Client: What is the target, and where does the binder sit?

Consultant: It is a heavy-metal-associated (HMA) domain from a Nitrospinota bacterium protein. The site spans two helices and the neighbouring loops and strands. All structures and binding changes here come from a predictive model, not from measurement.

Client: The target sequence is: MAQTTIHIDGMTCGHCANWVSEALKKLDGVTSVSVSVGEKNALVEHDEEKVTEEMMVSAVEQAGYSVKSFE

The starting binder, a nanobody, is: QVQLQESGGGVVGPGGSLRLACAFSGRGVRIVFMAWFRQTPGEERDFVAAILWQLGWISYGDFVEGRFTITRDNAKNTVNLQMNFLKPEDTADYYCAAHVRDDAGEYYFYWGQGTQVTVSS

Predicted structure:
């Protein structure tokens, strides 16, 4: 299990955070997602073999938000 | 400039139905999501429903309890709110809102003017 922090642009409200959270949770291998509008990030716990950074970028961008960086 | 134009409000009896519509217009921006909120005098605006524009994902406020349905028409940049089984508690000004992204990558939130829904016996 890995823990990834994603910095995300465009999350200006709680609904934004909810959709980002739902998009990431739909990835097979994600076990938890914690999204902070104030910190502009998402903390994702996931299976390293199933969930790649590319998959996480794609999920966030399909929800209409931008990945700025990873920690 | 971005404009939101609501329509479809009115007066109905309890148990009745109304269909609200909201047309979005604007150049140089993309819709991220559109939403409906409602407000009674002296209260904060309550979330009613939202639809994520690209994916079509939908979220409803808890009080909706399956009575309202949000839909979109991508070709016309409109959202609709079908409101069924209306109760006196649903009486409010209903506001359309749009979260958009401009060409520079900046995000903005716009509000419509509101349309009144009145449920009375």
């Amino acid at each position: 299990m890995a823990q990834t922090t994603i910095h995300i642009d465009g999350m200006t409200c709680g609904h934004c955070a909810n959709w980002v959270s739902e998009a990431l949770k739909k990835l097979d291998g994600v076990t938890s997602v914690s999204v902070s509008v104030g910190e502009k990030n998402a903390l994702v716990e996931h299976d390293e073999e199933k969930v790649t950074e590319e998959m996480m970028v794609s999920a966030v961008e399909q929800a209409g938000y931008s990945v700025k960086s990873f920690e | 400039q971005v404009q939101l134009q609501e329509s479809g409000g009115g007066v109905v009896g309890p148990g009745g139905s109304l269909r609200l519509a909201c047309a979005f217009s604007g150049r140089g921006v993309r819709i991220v999501f559109m939403a409906w909120f409602r407000q009674t005098p002296g209260e904060e605006r309550d979330f009613v429903a939202a639809i994520l524009w690209q994916l079509g994902w939908i979220s409803y406020g808890d009080f909706v309890e399956g009575r309202f349905t949000i839909t979109r028409d991508n070709a016309k940049n409109t959202v609709n709110l079908q409101m069924n089984f209306l109760k006196p508690e649903d009486t409010a000004d209903y506001y359309c809102a749009a979260h958009v992204r401009d060409d520079a990558g900046e995000y903005y939130f716009y509000w419509g003017q509101g349309t009144q829904v009145t449920v009375s016996s």

Numbering runs sequentially along each chain, with no antibody scheme. What touches what at the outset?

Consultant: The binder's Phe33, Ala50, Leu52 and Trp57 surround the target's Trp19, and its Phe47 lies against the target's His15. Its Val32, Leu55, His99 and Tyr107 reach target residues between Asp9 and Thr12 and between Gln62 and Tyr65.

Client: So if I introduce A50V, does predicted binding go down?

Consultant: Yes, it drops. The binder's Ala50, in CDR2, rests against the target's Trp19, and with valine the model cannot place the binder reliably. The extra methyl groups probably crowd the ring.

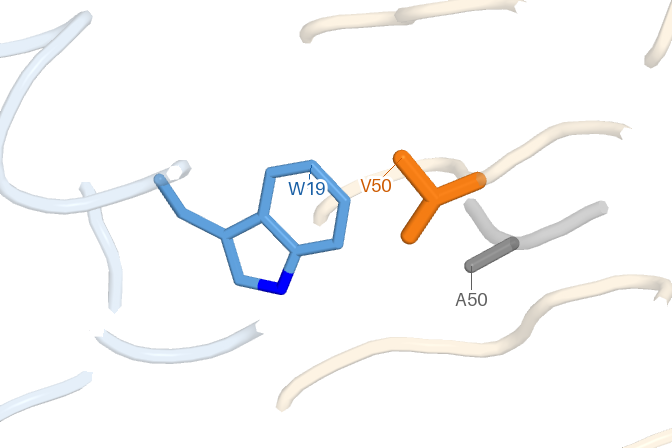
A50V beside the target's Trp19, with the old side chain gray, the new one orange and the target blue. Throughout, dashed lines are the polar contacts of just the one model drawn; a bond that most other predictions lack is treated as absent in the text.

Client: Is binding predicted to be lost with I58T?

Consultant: No, it's preserved. Ile58 in the binder's CDR2 has no consistent contact, and the smaller, polar threonine only grazes the target's Trp19. The starting design remains the best so far.

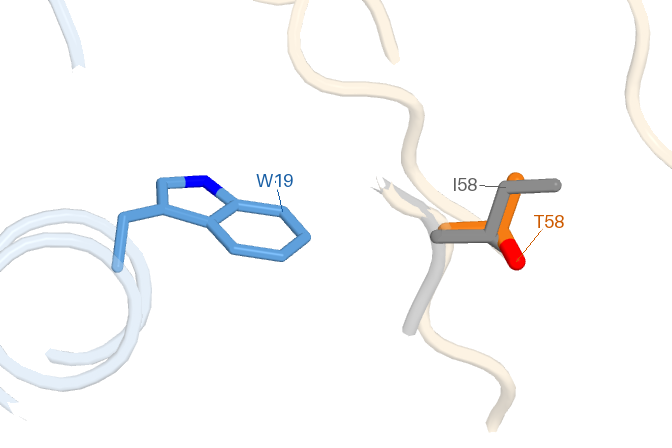
I58T with the target's Trp19.

Client: Should F33P be considered a gain-of-binding variant?

Consultant: No, it is predicted to lose a great deal of binding. Phe33, in the binder's CDR1, lies against the target's Cys13 and Trp19, while proline yields no dependable complex. Losing the broad aromatic face is a likely cause, and proline may also distort the loop.

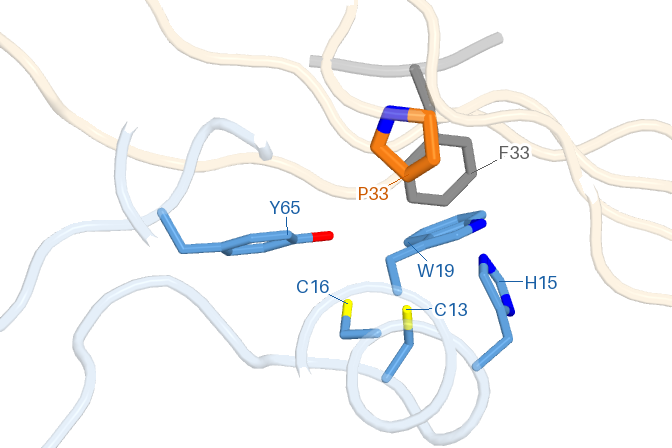
F33P with the target's Cys13, His15, Cys16, Trp19 and Tyr65.

Client: Is the design with L52Y and Y107L a poorer binder than the best design so far?

Consultant: Yes, far poorer in the prediction, and its placement is uncertain. The binder's Leu52, in CDR2, nestles against the target's Trp19 and Ala63. Its Tyr107, in CDR3, covers the target's Asp9 and Gly10 and hydrogen-bonds to the Gly64 backbone. Tyrosine may be too bulky at 52, and leucine offers neither ring nor hydroxyl at 107, but the two effects cannot be separated.

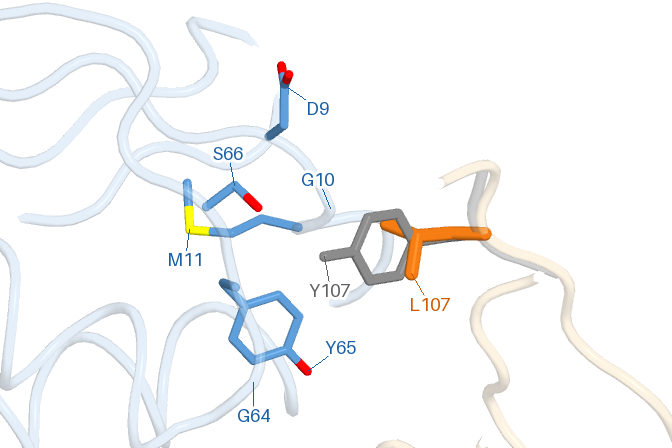
Y107L laid onto the earlier design's pose, with the target's Asp9, Gly10, Met11, Gly64, Tyr65 and Ser66.

Client: Tell me whether A50W leaves predicted binding better or worse.

Consultant: Much worse. Alanine's single methyl fits against the target's Trp19, but tryptophan gives no trustworthy arrangement. Valine costs binding and this larger residue costs more, which suggests very little spare room.

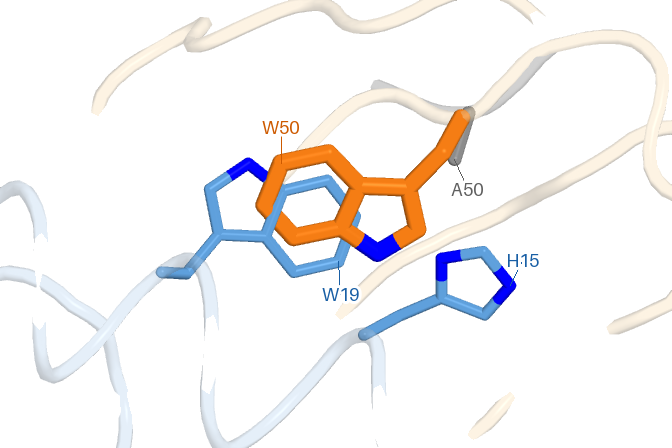
A50W laid onto the earlier design's pose, with the target's His15 and Trp19.

Client: If I introduce A50V and L55K together, does binding go down?

Consultant: Yes, it is predicted to drop, and the docking becomes unreliable. Besides altering the contact with the target's Trp19, this puts a charge in place of the binder's Leu55, a CDR2 residue lying on the target's Gln62 and Ala63. A50V is already unfavourable alone, so lysine's share is unclear.

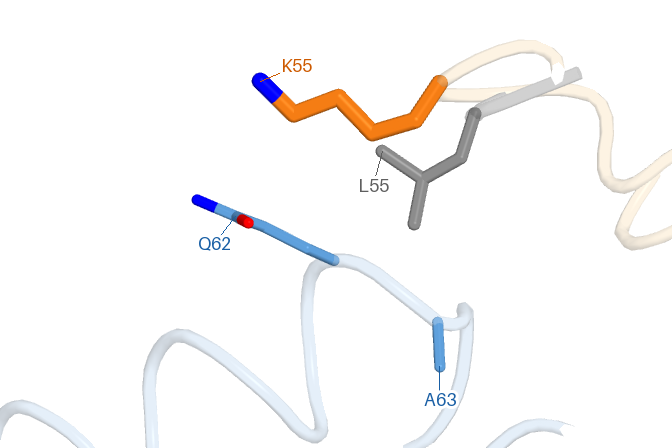
L55K with the target's Gln62 and Ala63.

Client: Is binding lost with I58T plus F109Y?

Consultant: No, the model has it preserved. Neither original binder residue holds a lasting contact. Thr58 brushes the target's Trp19, and Tyr109, in CDR3, brushes its Cys13. Such marginal contacts seem to add little, and neither swap is kept.

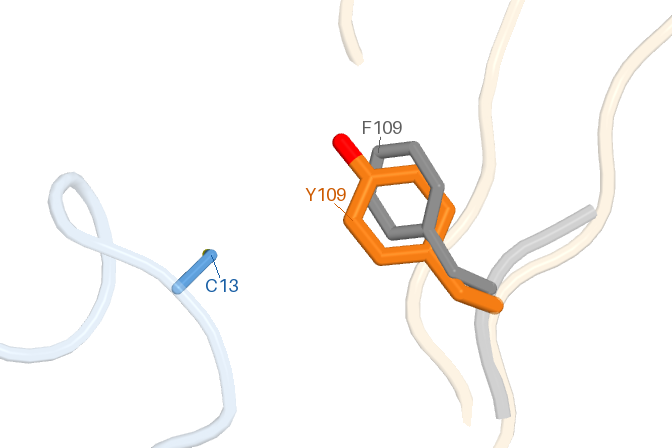
F109Y with the target's Cys13.

Client: Should S59Q be considered a gain-of-binding variant?

Consultant: Yes, it gains predicted binding. Ser59 in the binder's CDR2 hardly reaches the target's Trp19. Glutamine lies against that ring and hydrogen-bonds to the target's His15, so its greater length and polar tip appear to suit this helix. The binder's Tyr107 also picks up the target's Tyr65. This becomes the best design so far.

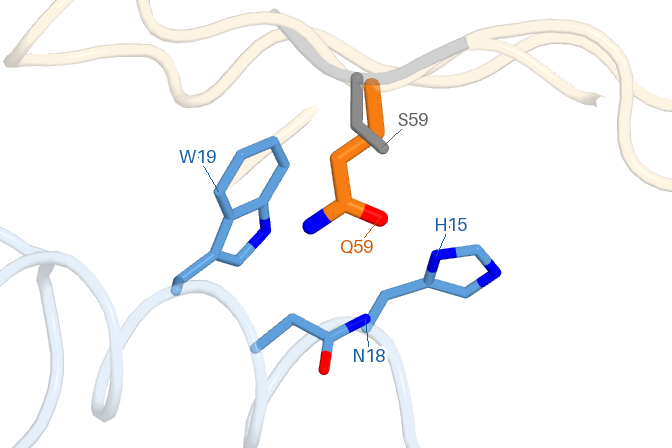
S59Q with the target's His15, Asn18 and Trp19.

Client: Is the F33I variant a poorer binder than that design?

Consultant: Yes, it is expected to be much poorer. Phenylalanine's contacts with the target's Cys13 and Trp19 give way to an unresolved placement. Isoleucine is hydrophobic too, so, taken with the proline result, this suggests the flat ring itself matters.

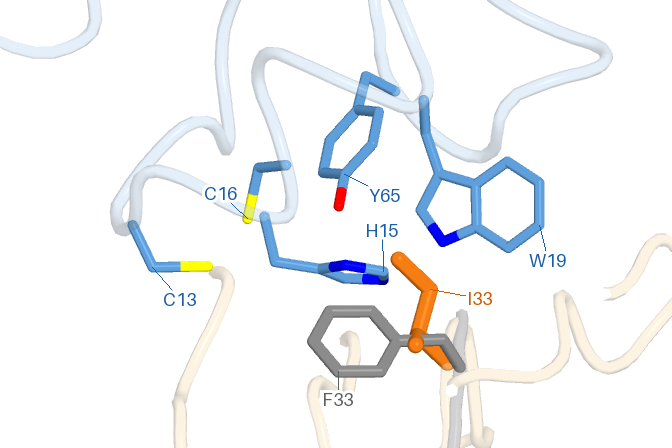
F33I with the target's Cys13, His15, Cys16, Trp19 and Tyr65.

Client: Tell me whether Y107W leaves predicted binding better or worse.

Consultant: Better. Tryptophan retains tyrosine's contacts with the target's Asp9, Gly10 and Tyr65 and its hydrogen bond to the Gly64 backbone, and extends to Ser66. The wider ring plausibly covers more surface while still supplying a hydrogen-bond donor. The binder's His99 also gains packing and a hydrogen bond with the target's Tyr65. The best design so far now carries S59Q and Y107W.

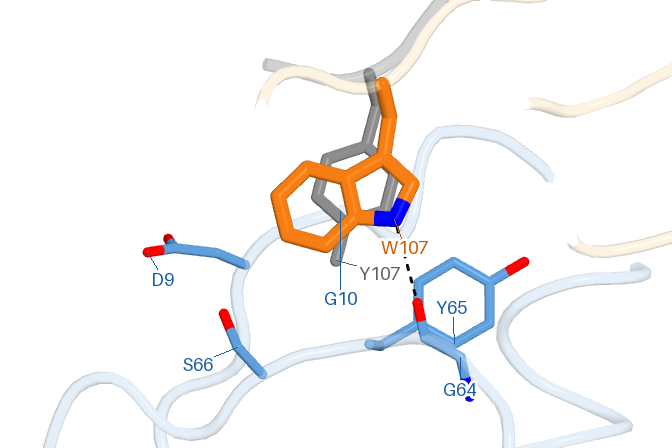
Y107W with the target's Asp9, Gly10, Gly64, Tyr65 and Ser66.

Client: So if I now introduce F109Y alone, does binding go down?

Consultant: Yes, the prediction has it falling. Neither side chain at 109 engages the target consistently. However, the binder's Val32 loses its contact with the target's Gly64, and its His99 loses the hydrogen bond to Tyr65. The added hydroxyl may shift the loops indirectly in this background. Phe109 stays.

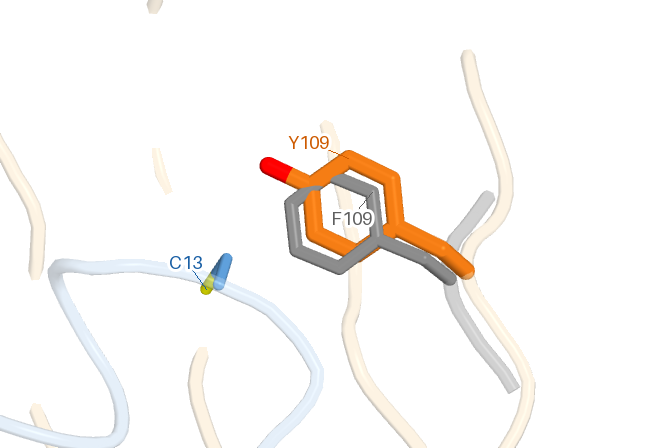
F109Y with the target's Cys13.

Client: Is binding lost with W107Q?

Consultant: Yes, predicted binding declines sharply. Tryptophan spans the target's Asp9, Gly10, Tyr65 and Ser66 and bonds to the Gly64 backbone, whereas glutamine leaves the model unsure where the binder sits. Glutamine can donate hydrogen bonds too, so the missing aromatic surface is the likelier problem.

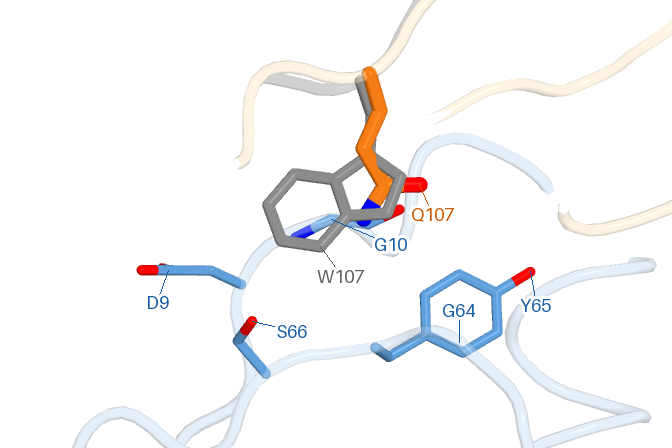
W107Q with the target's Asp9, Gly10, Gly64, Tyr65 and Ser66.

Client: Should L52I be considered a gain-of-binding variant?

Consultant: No, it shows a large predicted loss. Leucine fits against the target's Trp19 and Ala63, but isoleucine produces no convincing complex. They are the same size, and isoleucine branches closer to the backbone, so this spot appears to demand a particular shape.

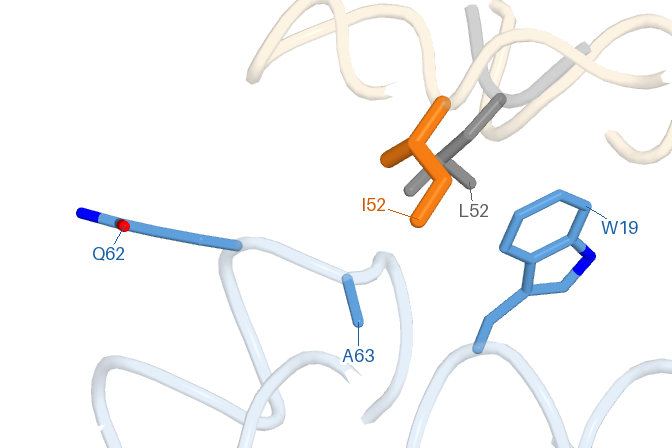
L52I with the target's Trp19, Gln62 and Ala63.

Client: Is the I58T variant a poorer binder than the best design so far, with its Gln59 and Trp107?

Consultant: Yes, poorer by prediction. Isoleucine and threonine both just skim the target's Trp19, so the local contact doesn't explain it. Farther off, hydrogen bonds disappear from the binder's His99 to the target's Tyr65 and from its Trp107 to the Gly64 backbone, perhaps through a small shift in seating. Ile58 stays.

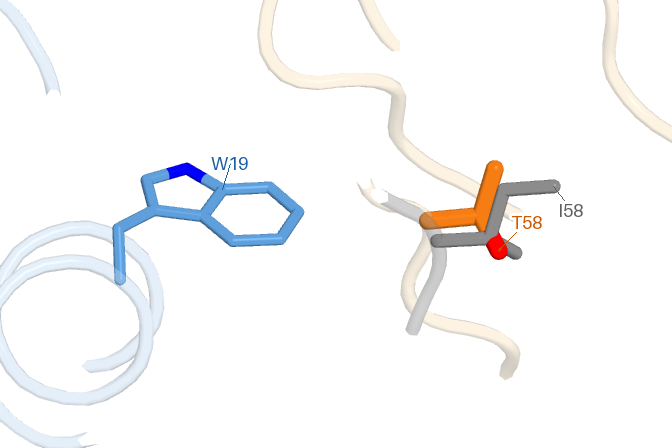
I58T with the target's Trp19.

Client: Tell me whether Q54R with H99Y leaves predicted binding better or worse.

Consultant: Much better. In the binder's CDR3, His99 hydrogen-bonds to the target's Thr12 and Tyr65 and leans on Tyr65. Tyrosine gives up Tyr65 but keeps a bond to Thr12, adds one to the Gly10 backbone, and lies against Gly10, Thr12 and Cys16. In CDR2, Gln54 has no regular contact, and arginine only grazes the target's Gln62.

Elsewhere, the binder's Arg30 takes up a bond to the target's Gly64 backbone as Trp107 loses its own. The binder's Leu55 and Gln59 gain packing on the target's Ala63 and His15, respectively. Tyrosine's longer reach into the target loop is a plausible explanation, but neither swap appears alone, so neither can claim the gain. Both join the best design so far.

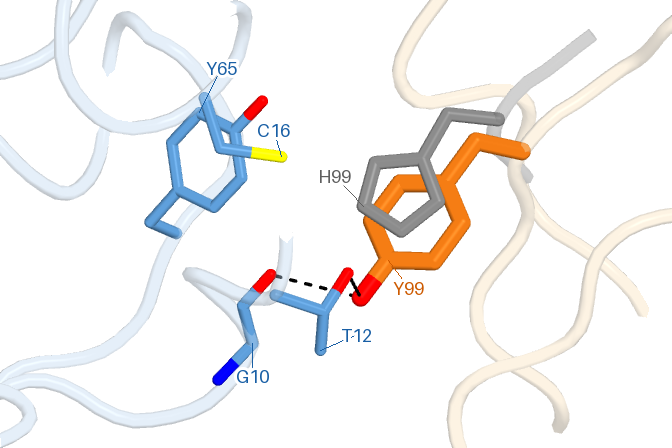
H99Y with the target's Gly10, Thr12, Cys16 and Tyr65.

Client: If I introduce I58T into that design, does binding go down?

Consultant: No, predicted binding holds steady. Either residue makes only glancing contact with the target's Trp19. The swap is neutral or unfavourable depending on its background, and it is not kept.

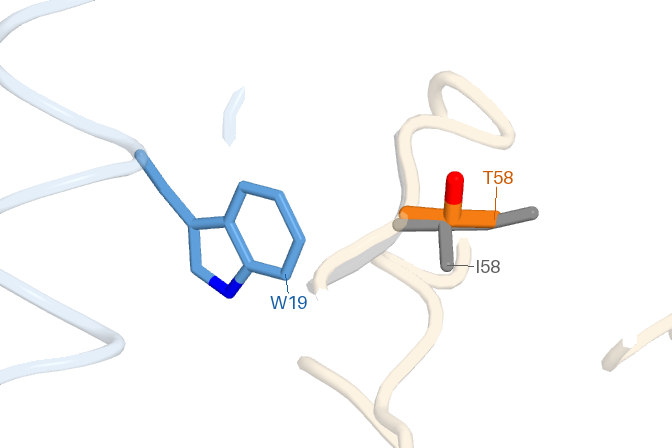
I58T with the target's Trp19.

Client: Which design is best overall?

Consultant: The one with Q54R, S59Q, H99Y and Y107W. It is predicted to bind far better than the start, with a confidently modelled interface. Its sequence is: QVQLQESGGGVVGPGGSLRLACAFSGRGVRIVFMAWFRQTPGEERDFVAAILWRLGWIQYGDFVEGRFTITRDNAKNTVNLQMNFLKPEDTADYYCAAYVRDDAGEWYFYWGQGTQVTVSS

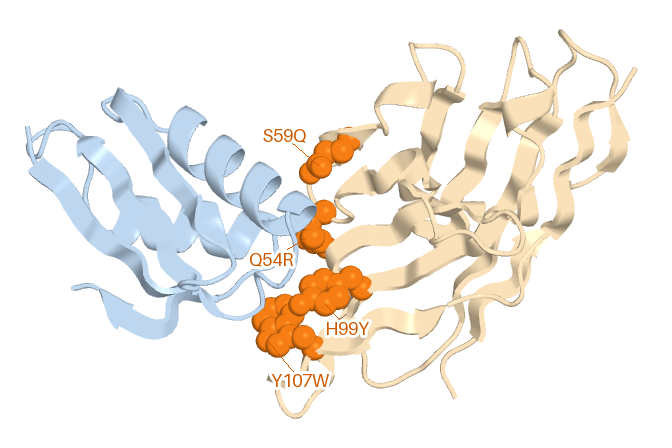
The whole final complex, with the target pale blue, the binder pale orange and the side chains that differ from the start as orange spheres.

Client: What does this target want from a binder?

Consultant: The predictions favor a closely fitted hydrophobic cradle for the target's Trp19: an aromatic ring at binder position 33, a small residue at 50 and leucine at 52. The binder's Trp57 extends this along the helix to the target's Glu22, Ala23 and Lys26, though it is never varied. At 59 they favor glutamine, which in the final model hydrogen-bonds to the target's His15 and Asn18.

Around the target's Asp9 to Thr12, they favor binder aromatics that can also hydrogen-bond. Tryptophan at 107 ends up bonded to Asp9, which also forms a salt bridge with the binder's Arg101. Tyrosine at 99 fits the adjoining loop, though its support comes only in combination with Arg54.

They argue against adding bulk at 50, changing leucine's shape at 52, or removing the ring at 33 or 107. Threonine at 58 and tyrosine at 109 bring no predicted benefit and can cost contacts elsewhere.